The target is the ferredoxin subunit of a non-heme iron oxygenase from Polaromonas. The site is a patch of strands and adjoining loops, formed mostly by a stretch near the C-terminus, and the binder is an antibody Fv.

Target sequence: MNNDWIKAAEVSEVESDGTFGVELGGQEICLYKLDDGIYATDGKCTHGDAYLAQGFIVEGSLIECPLHEGTFDIKTGAPTGAPCSVALKCHKVKVTDGVIYIHLDR

Starting Fv: VH: QVQLQESGPGLVKPSETLSLTCAVSGHSSSDDYQWGWIRQPPGRGLEWIGSISESGYTTTNPSLKSRATISVDTSKNQFSLKLNSVTAADTAVYYCARHDVFLSYFDYWGQGTLVTVSS VL: DIQLTQSPSFLSASVGDRVTIICRASQGIFDELAWYQQKPGKAPKLLIYAADNLESGVPSRFSGSGSGTEFTLTISSLQPEDFATYYCQQDYIDPYTFGQGTKVEIK

In silico complex, binder last:
């Protein structure tokens, strides 16, 4: 197994159209189970001190921050709704044997 | 050195089941690899059908998921494809290949076998 | 599904030419792109993995670059054995998909 890949969660731990928060290598990460796959971003909202795993997926592919209801595109990290204006960092994800792996640059 | 070889009938009648086996040699077991089926209709591009790990974890192209079954028999170093209810659109060269999931490539391919769907 | 579109679909070139093939993805795939060479009647052969890593045994005239949505395969000086069809492929998101191919022909 490549040492750059870290086990994050079992696929079964993330509900469809749901989020899952995890701390990996000292970083807060949010996992998302969308119709077309598993995605990952930094777990903290860039606008305020809030955890995106406590927010909701809206419109099938946007994450709504629980604090101010700003939104980001889960697949690109781009801010999509005020007050959010700074992009989230997206992380590479691989799924094999029912396990979600994340590639983190440290 | 890893080698893959496809085998199975070259002619299948419409509505029947296409069945192929890939024999693998020279491979050491590892969690980093999966075994894939890819097909290529004559004169056209490549289509991933699906993949399977040595533990039996499968992923299948959604366009084929209702008809395709991929299985592995690690005691024989083989993996297999069954495709139900075939039509002329399933005529293609079928390849088996080794997939490195984490490095994002298919590094060893069989030489391919043509399967023709015809009455 | 992630669509990969190659440009051009075919090109005619002479031995010694510098050849450039572009692959564009319908969404970002980081560096999760591979390039393959296929000659008539043969299986595809891996050239480049993870966008820019040369596979063992592949001549150094082949190189890859790009990330995100746009990727390039370059052949610095085309050789007679390089006349083939080239495919890009992503395995970031299921289903894994291939570009439509670029046929490189003798001028």
């Amino acid at each position: 197994m490549n040492n750059d890949w870290i086990k994050a969660a079992e696929v079964s731990e993330v509900e469809s159209d749901g989020t899952f928060g995890v701390e990996l290598g000292g970083q807060e990460i949010c996992l998302y189970k969308l119709d077309d796959g598993i995605y990952a971003t930094d777990g903290k909202c860039t606008h305020g001190d809030a955890y995106l795993a406590q927010g909701f997926i809206v419109e099938g592919s946007l994450i709504e921050c629980p604090l101010h209801e700003g939104t980001f595109d889960i697949k690109t990290g781009a801010p999509t709704g005020a007050p959010c204006s700074v992009a989230l960092k997206c992380h590479k994800v691989k799924v094999t044997d029912g396990v979600i792996y994340i590639h983190l640059d440290r | 050195q890893v080698q893959l070889q496809e085998s199975g009938p070259g002619l299948v009648k419409p509505s029947e089941t296409l069945s192929l086996t890939c024999a693998v040699s020279g491979h050491s077991s590892s969690d980093d690899y999966q075994w894939g089926w890819i097909r290529q209709p004559p004169g056209r591009g490549l289509e991933w059908i699906g993949s399977i790990s040595e533990s039996g974890y499968t992923t299948t192209n959604p366009s084929l998921k209702s008809r395709a079954t991929i299985s592995v028999d690690t005691s024989k170093n083989q993996f297999s494809l069954k495709l139900n209810s075939v039509t002329a659109a399933d005529t293609a060269v079928y390849y088996c290949a080794r997939h490195d999931v984490f490095l994002s490539y298919f590094d060893y391919w069989g030489q391919g076998t043509l399967v023709t769907v015809s009455s | 599904d992630i669509q990969l579109t190659q440009s051009p679909s075919f090109l005619s070139a002479s031995v010694g030419d510098r050849v450039t093939i572009i692959c564009r993805a319908s969404q970002g795939i980081f560096d999760e792109l591979a390039w393959y060479q296929q000659k008539p009647g043969k299986a595809p052969k891996l050239l480049i993995y993870a966008a820019d890593n040369l596979e063992s045994g592949v001549p150094s005239r082949f190189s890859g670059s790009g990330s995100g949505t746009e990727f390039t395969l370059t052949i610095s000086s085309l050789q007679p054995e390089d006349f083939a069809t080239y495919y890009c492929q992503q395995d970031y998101i299921d289903p894994y998909t291939f570009g439509q191919g670029t046929k490189v022909e003798i001028k």

All structures and binding outcomes here come from computational prediction, and none has been measured. HC and LC mark the binder's heavy and light chains, and residues without either label belong to the target. Numbering runs sequentially along each chain.

In the starting model, the HC sits over Thr96 to Gly98 and reaches Met1, Trp5 and Tyr101. The LC covers Tyr39 and Cys90 to Lys92, and the two chains meet at Lys94. This Fv is the current lead until a design improves on it.

## Design 1: HC 102, LC 31 and 93

Changing HC phenylalanine 102 to leucine, LC aspartate 31 to glutamine and LC isoleucine 93 to valine is predicted to destabilize the complex severely. In the current lead, HC Phe102 nestles among Met1, Trp5, Lys94, Thr96 and Tyr101, LC Asp31 pairs with Lys92, and LC Ile93 rests on Tyr39. The variant cannot be placed reliably, so lost packing and charge pairing are only likely causes.

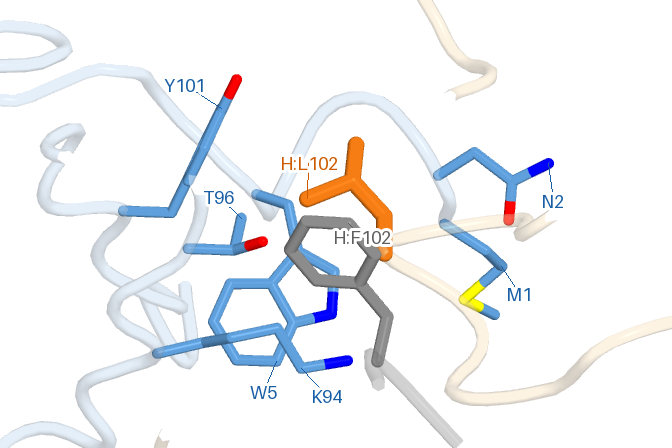
HC phenylalanine 102 (gray) to leucine (orange), with target residues including Trp5, Lys94 and Tyr101 in blue. In every panel, a dashed line is a polar contact in that particular model; some don't hold up in repeat predictions, and the text doesn't count them.

## Design 2: LC 27, 30 and 94

With LC glutamine 27 to tyrosine, LC phenylalanine 30 to leucine and LC aspartate 94 to leucine, computed binding goes down sharply. Beforehand, LC Gln27 hydrogen-bonds to Tyr39, LC Phe30 lies across Cys90, His91 and Lys92, and LC Asp94 grazes Asp36. No dependable arrangement emerges afterwards, and the replacements cannot be judged separately.

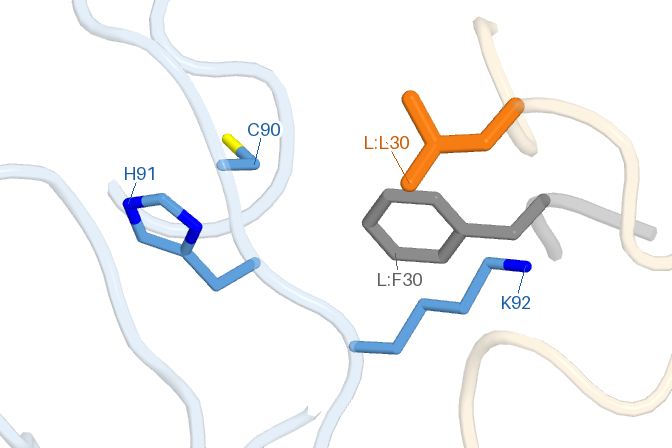
LC phenylalanine 30 to leucine, beside Cys90, His91 and Lys92.

## Design 3: HC 104

HC serine 104 to proline is expected to reduce affinity. The serine hydrogen-bonds to Lys94, whereas proline, lacking a hydroxyl, only brushes it. LC Tyr92 gains a backbone hydrogen bond to Lys94, but HC Ser53 and HC Ser55 lose their bonds to Asp97, suggesting that the rigid ring also alters how the HC sits.

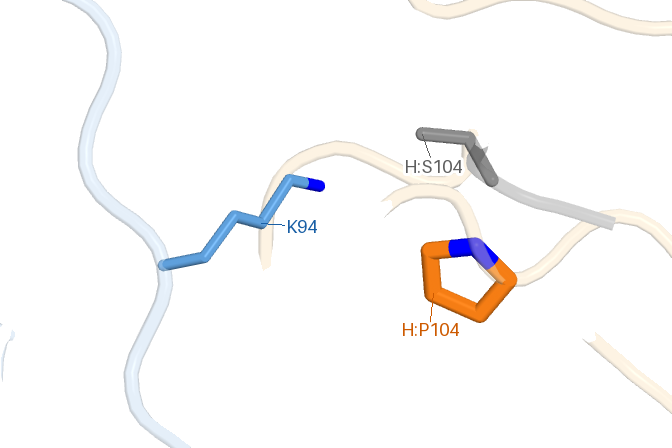
HC serine 104 to proline, next to Lys94.

## Design 4: HC 57, LC 30 and 92

Together, HC tyrosine 57 to arginine, LC phenylalanine 30 to threonine and LC tyrosine 92 to isoleucine send computed binding far down. They remove the HC ring lying on Thr96 to Gly98, the LC ring covering Cys90 to Lys92, and another loosely touching Tyr39 and His91 to Lys94. Lost aromatic surface is a plausible reason, though the new model is too uncertain to confirm it.

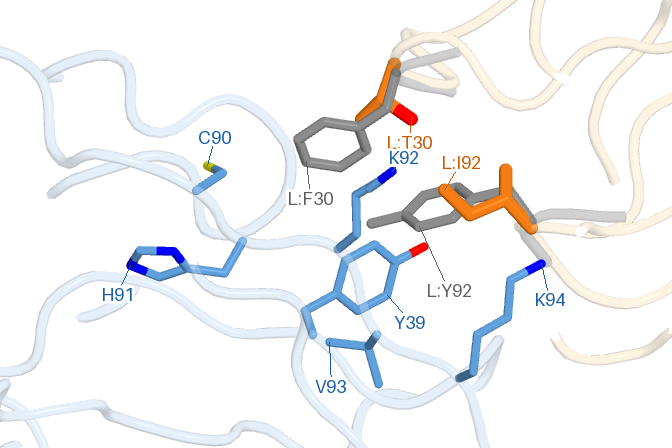
LC phenylalanine 30 to threonine and LC tyrosine 92 to isoleucine, overlaid on the earlier pose near Tyr39 and Cys90 to Lys94.

## Design 5: HC 32, 102 and 104

HC aspartate 32 to valine, HC phenylalanine 102 to valine and HC serine 104 to glutamate are expected to reduce affinity greatly. The original residues respectively hydrogen-bond to the Met1 backbone, fill the space by Trp5 and Tyr101, and hydrogen-bond to Lys94. Glutamate could in principle pair with that lysine, but there is no trustworthy geometry to show it.

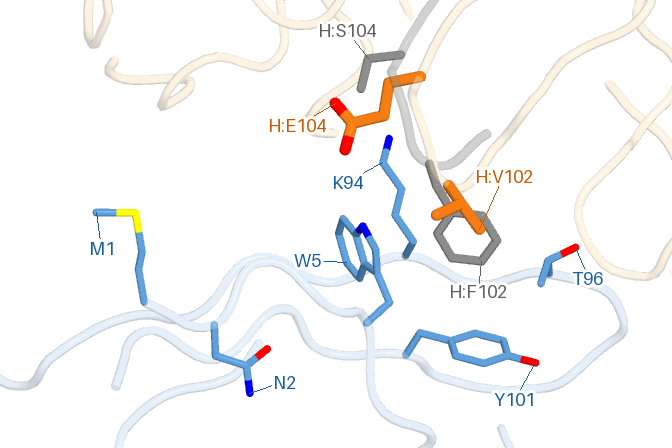
HC phenylalanine 102 to valine and HC serine 104 to glutamate, with Trp5, Lys94 and Tyr101.

## Design 6: HC 57

On its own, HC tyrosine 57 to arginine is predicted to destabilize the complex. Arginine stays against Asp97 and Gly98 and forms a salt bridge with Asp97, but it leaves Thr96, and HC Phe102 comes off Lys94. The charge pair apparently does not repay the loss of the ring's packing.

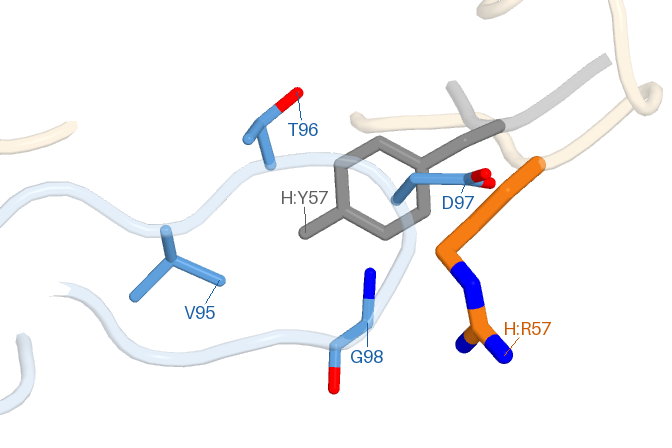
HC tyrosine 57 to arginine, alongside Val95 to Gly98.

## Design 7: LC 93

Replacing LC isoleucine 93 with glycine makes computed binding go down. Isoleucine leans on Tyr39, while glycine keeps no lasting contact, and the backbone hydrogen bond from LC Asp91 to Lys94 also disappears. The side chain probably both covers the tyrosine and steadies its own loop.

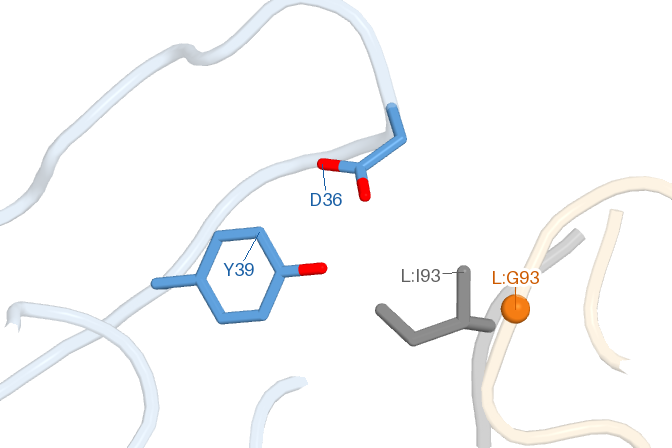
LC isoleucine 93 to glycine, near Asp36 and Tyr39.

## Design 8: HC 34

HC glutamine 34 to glutamate is expected to enhance affinity, and this design becomes the current lead. Both side chains hydrogen-bond to Thr96, and HC Tyr57 loses its packing there, so the contacts do not explain the gain. Possibly a carboxylate is a better partner for the threonine than an amide is.

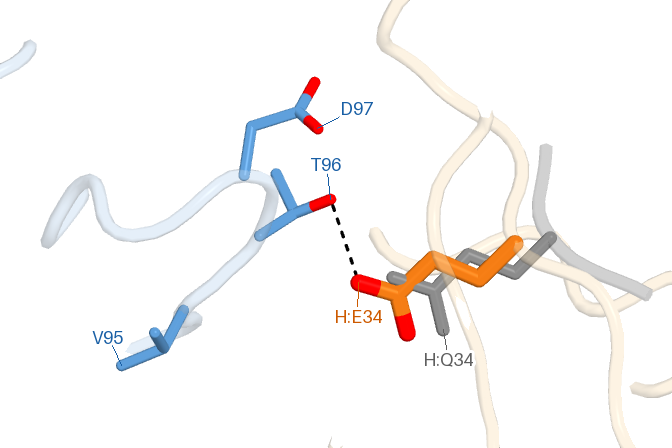
HC glutamine 34 to glutamate, with Val95, Thr96 and Asp97.

## Design 9: HC 102 and 104, LC 91

After HC phenylalanine 102 to lysine, HC serine 104 to glycine and LC aspartate 91 to proline, computed binding drops steeply. Each original residue engages Lys94, through packing, a hydrogen bond or a salt bridge. The variant finds no convincing placement, perhaps because Lys94 loses these partners and is offered another positive charge instead.

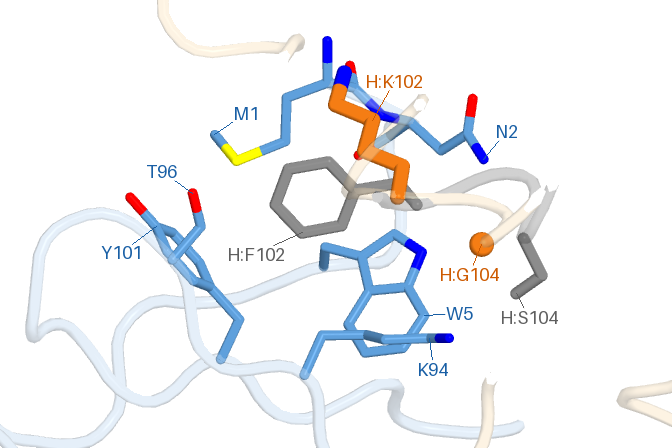
HC phenylalanine 102 to lysine and HC serine 104 to glycine, overlaid on the earlier pose by Trp5, Lys94 and Tyr101.

## Design 10: HC 101

HC valine 101 to aspartate is predicted to destabilize the complex strongly. Valine packs against Lys94 and Thr96 while its backbone hydrogen-bonds to Lys94. The variant's contacts cannot be read with confidence, but burying a carboxylate in this close-packed spot probably costs more than the nearby lysine can offset.

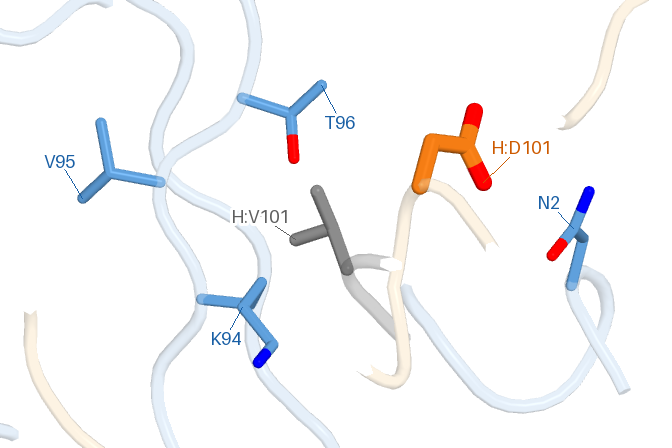
HC valine 101 to aspartate, near Asn2 and Lys94 to Thr96.

## Design 11: HC 32 and 57, LC 30

Combining HC aspartate 32 to methionine, HC tyrosine 57 to asparagine and LC phenylalanine 30 to tryptophan is expected to reduce affinity by a wide margin. HC Met32 lets go of Met1, and HC Asn57 hydrogen-bonds to Asp97 but no longer covers Gly98. LC Trp30 keeps the phenylalanine's neighbours. Lys94 loses packing from HC Val101 and the backbone bond from LC Asp91, so the disturbance seems to reach the centre.

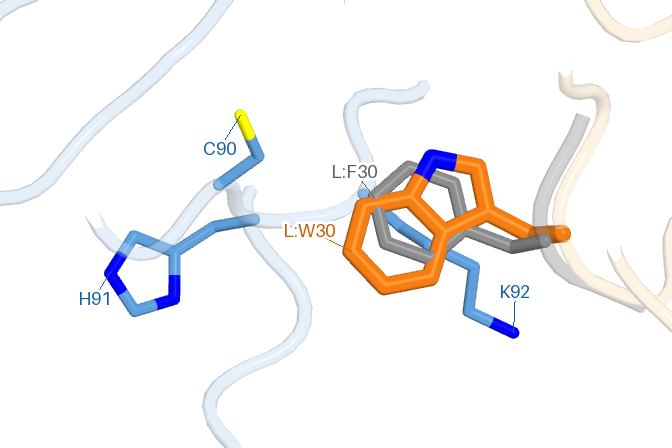
LC phenylalanine 30 to tryptophan, beside Cys90, His91 and Lys92.

## Design 12: HC 57

With HC tyrosine 57 to leucine, computed binding goes down. Tyrosine spans Asp97 and Gly98, while leucine reaches only Asp97. Taken with the arginine result, this suggests that the loop suits a broad, flat side chain, which can lie along the backbone that glycine leaves exposed.

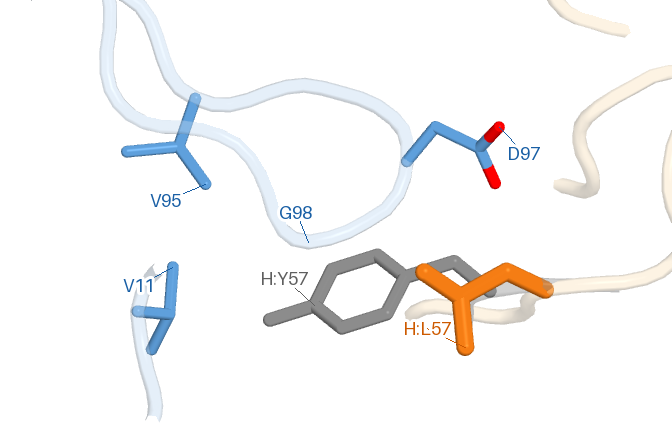
HC tyrosine 57 to leucine, with Val95, Asp97 and Gly98.

## Design 13: HC 57 and 102, LC 30

HC tyrosine 57 to phenylalanine, HC phenylalanine 102 to isoleucine and LC phenylalanine 30 to isoleucine are predicted to destabilize the complex greatly. The Fv docks differently: HC Phe57 moves to Asp4 and Trp5, HC Ile102 to His103, and LC Ile30 to Asp36, Gly37 and Tyr39. None keeps its former partners, so the original side chains may collectively help set the orientation.

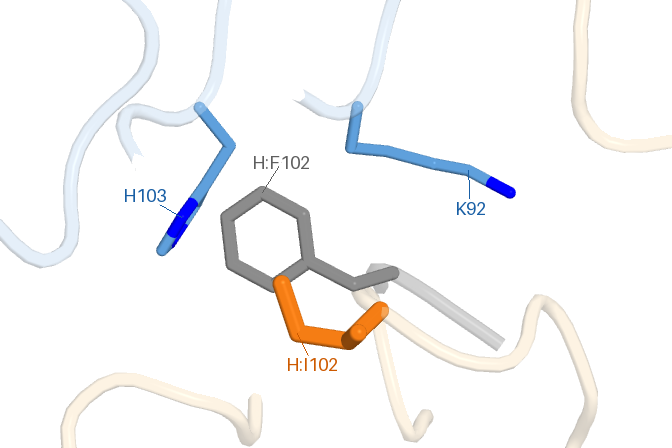
HC phenylalanine 102 to isoleucine near Lys92 and His103, with the old binder overlaid on the new pose.

## Design 14: HC 55, 57 and 104

The replacements here are HC serine 55 to asparagine, HC tyrosine 57 to histidine and HC serine 104 to threonine, and computed binding falls a long way. In the current lead, the serines hydrogen-bond to Asp97 and Lys94 respectively, and the tyrosine covers Asp97 and Gly98. The newcomers can all hydrogen-bond, yet no reliable complex results, hinting that shape matters alongside polarity.

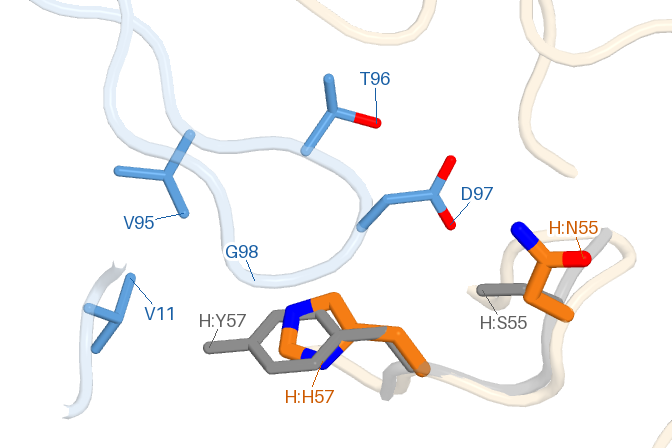
HC tyrosine 57 to histidine and HC serine 55 to asparagine, overlaid on the earlier pose by Val95 to Gly98.

## Design 15: HC 105, LC 92 and 94

HC tyrosine 105 to lysine, LC tyrosine 92 to phenylalanine and LC aspartate 94 to glutamate are predicted to stabilize the complex, and all three enter the current lead. LC Phe92 settles against Tyr39, which the tyrosine only skims, and LC Ile93 now reaches Gly37. HC 105 has no persistent contact before or after, and LC 94 still just grazes Asp36.

Elsewhere, LC Glu32 gains packing on Lys94 but loses its salt bridge to Lys92, LC Asp91 loses its backbone bond to Lys94, and HC Asp31 no longer sits near the like-charged Asp97. Closer packing around Tyr39 may contribute, but no replacement is isolated.

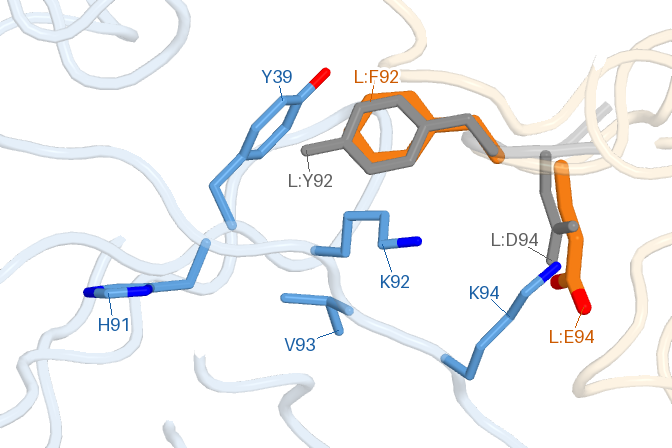
LC tyrosine 92 to phenylalanine and LC aspartate 94 to glutamate, with Tyr39 and His91 to Lys94.

## Design 16: HC 53 and 55, LC 30

Changing HC serine 53 to arginine, HC serine 55 to histidine and LC phenylalanine 30 to tyrosine is expected to reduce affinity drastically. At HC 53 the hydrogen bond shifts from Asp97 to Thr96, while HC His55 still bonds to Asp97 and LC Tyr30 slips off His91. HC Tyr57 gains a bond to the Gly98 backbone, but HC Val101 stops packing on Lys94, as does LC Ile93 on Gly37. Bulk beside Asp97 may be displacing the Fv.

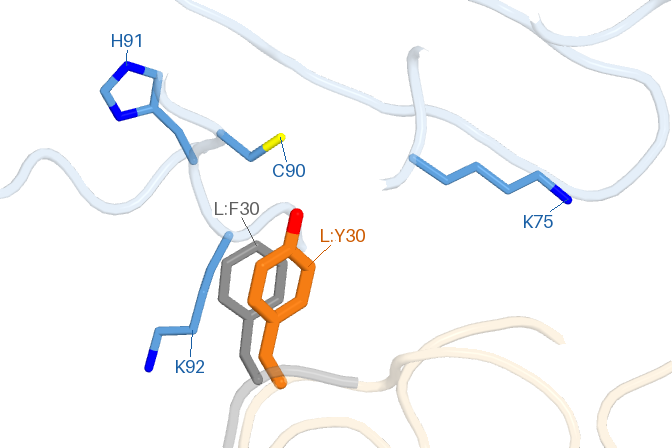
LC phenylalanine 30 to tyrosine, near Lys75 and Cys90 to Lys92.

## Design 17: HC 53 and 57, LC 92

With HC serine 53 to threonine, HC tyrosine 57 to tryptophan and LC phenylalanine 92 to methionine, computed binding goes up, and all three are kept. HC Thr53 preserves the serine's hold on Asp97, while HC Trp57 extends the packing from Asp97 and Gly98 to Val95 and Thr96. LC Met92 only brushes Tyr39. At Lys94, LC Asp91 regains its backbone bond and LC Glu32 loses packing. The wider indole is an attractive explanation, although it is never tested alone.

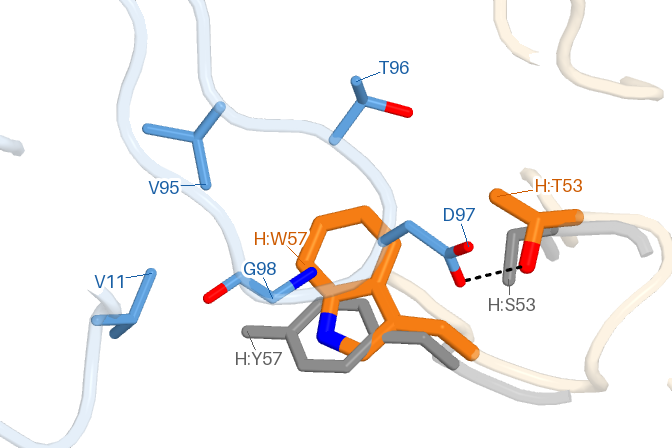
HC tyrosine 57 to tryptophan and HC serine 53 to threonine, alongside Val95 to Gly98.

## The resulting Fv and its interface

Design 17 is the best overall, with computed binding far above the start and a confidently modelled interface. It differs from the starting Fv by HC Glu34, HC Thr53, HC Trp57, HC Lys105, LC Met92 and LC Glu94.

Final Fv: VH: QVQLQESGPGLVKPSETLSLTCAVSGHSSSDDYEWGWIRQPPGRGLEWIGSITESGWTTTNPSLKSRATISVDTSKNQFSLKLNSVTAADTAVYYCARHDVFLSKFDYWGQGTLVTVSS VL: DIQLTQSPSFLSASVGDRVTIICRASQGIFDELAWYQQKPGKAPKLLIYAADNLESGVPSRFSGSGSGTEFTLTISSLQPEDFATYYCQQDMIEPYTFGQGTKVEIK

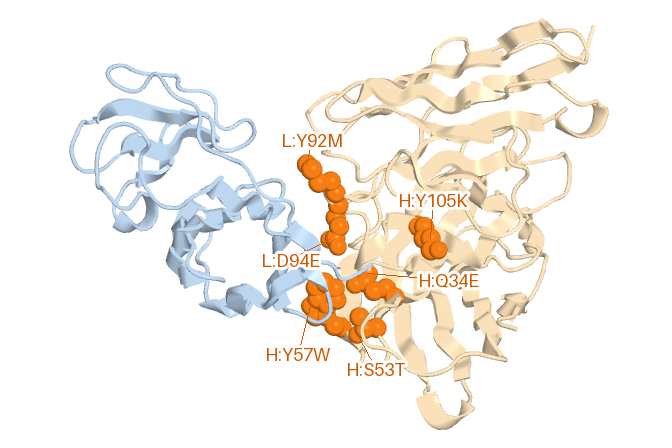
The whole final complex, with the target pale blue, the binder pale orange and the changed side chains as orange spheres.

The predictions favor a binder that surrounds Lys94, with carboxylates at LC 32 and LC 91, a small hydroxyl at HC 104 and nonpolar packing from HC Val101. HC Phe102 links this centre to Trp5 and Tyr101. On one flank, LC Asp31 pairs with Lys92, LC Phe30 covers Cys90 to Lys92, and Tyr39 takes a hydrogen bond from LC Gln27 and packing from LC Ile93. On the other, the models prefer glutamate at HC 34 for Thr96, small hydroxyls at HC 53 and HC 55 for Asp97, and a broad aromatic at HC 57.

Single replacements argue against aspartate at HC 101, proline at HC 104, glycine at LC 93, and arginine or leucine at HC 57. Every design that alters HC Phe102 or LC Phe30 has much weaker predicted binding, though always with other changes present, so keeping both rings is the cautious choice. At HC 57 and HC 101 alike, the predictions favor retaining the packing over trading it for a complementary charge.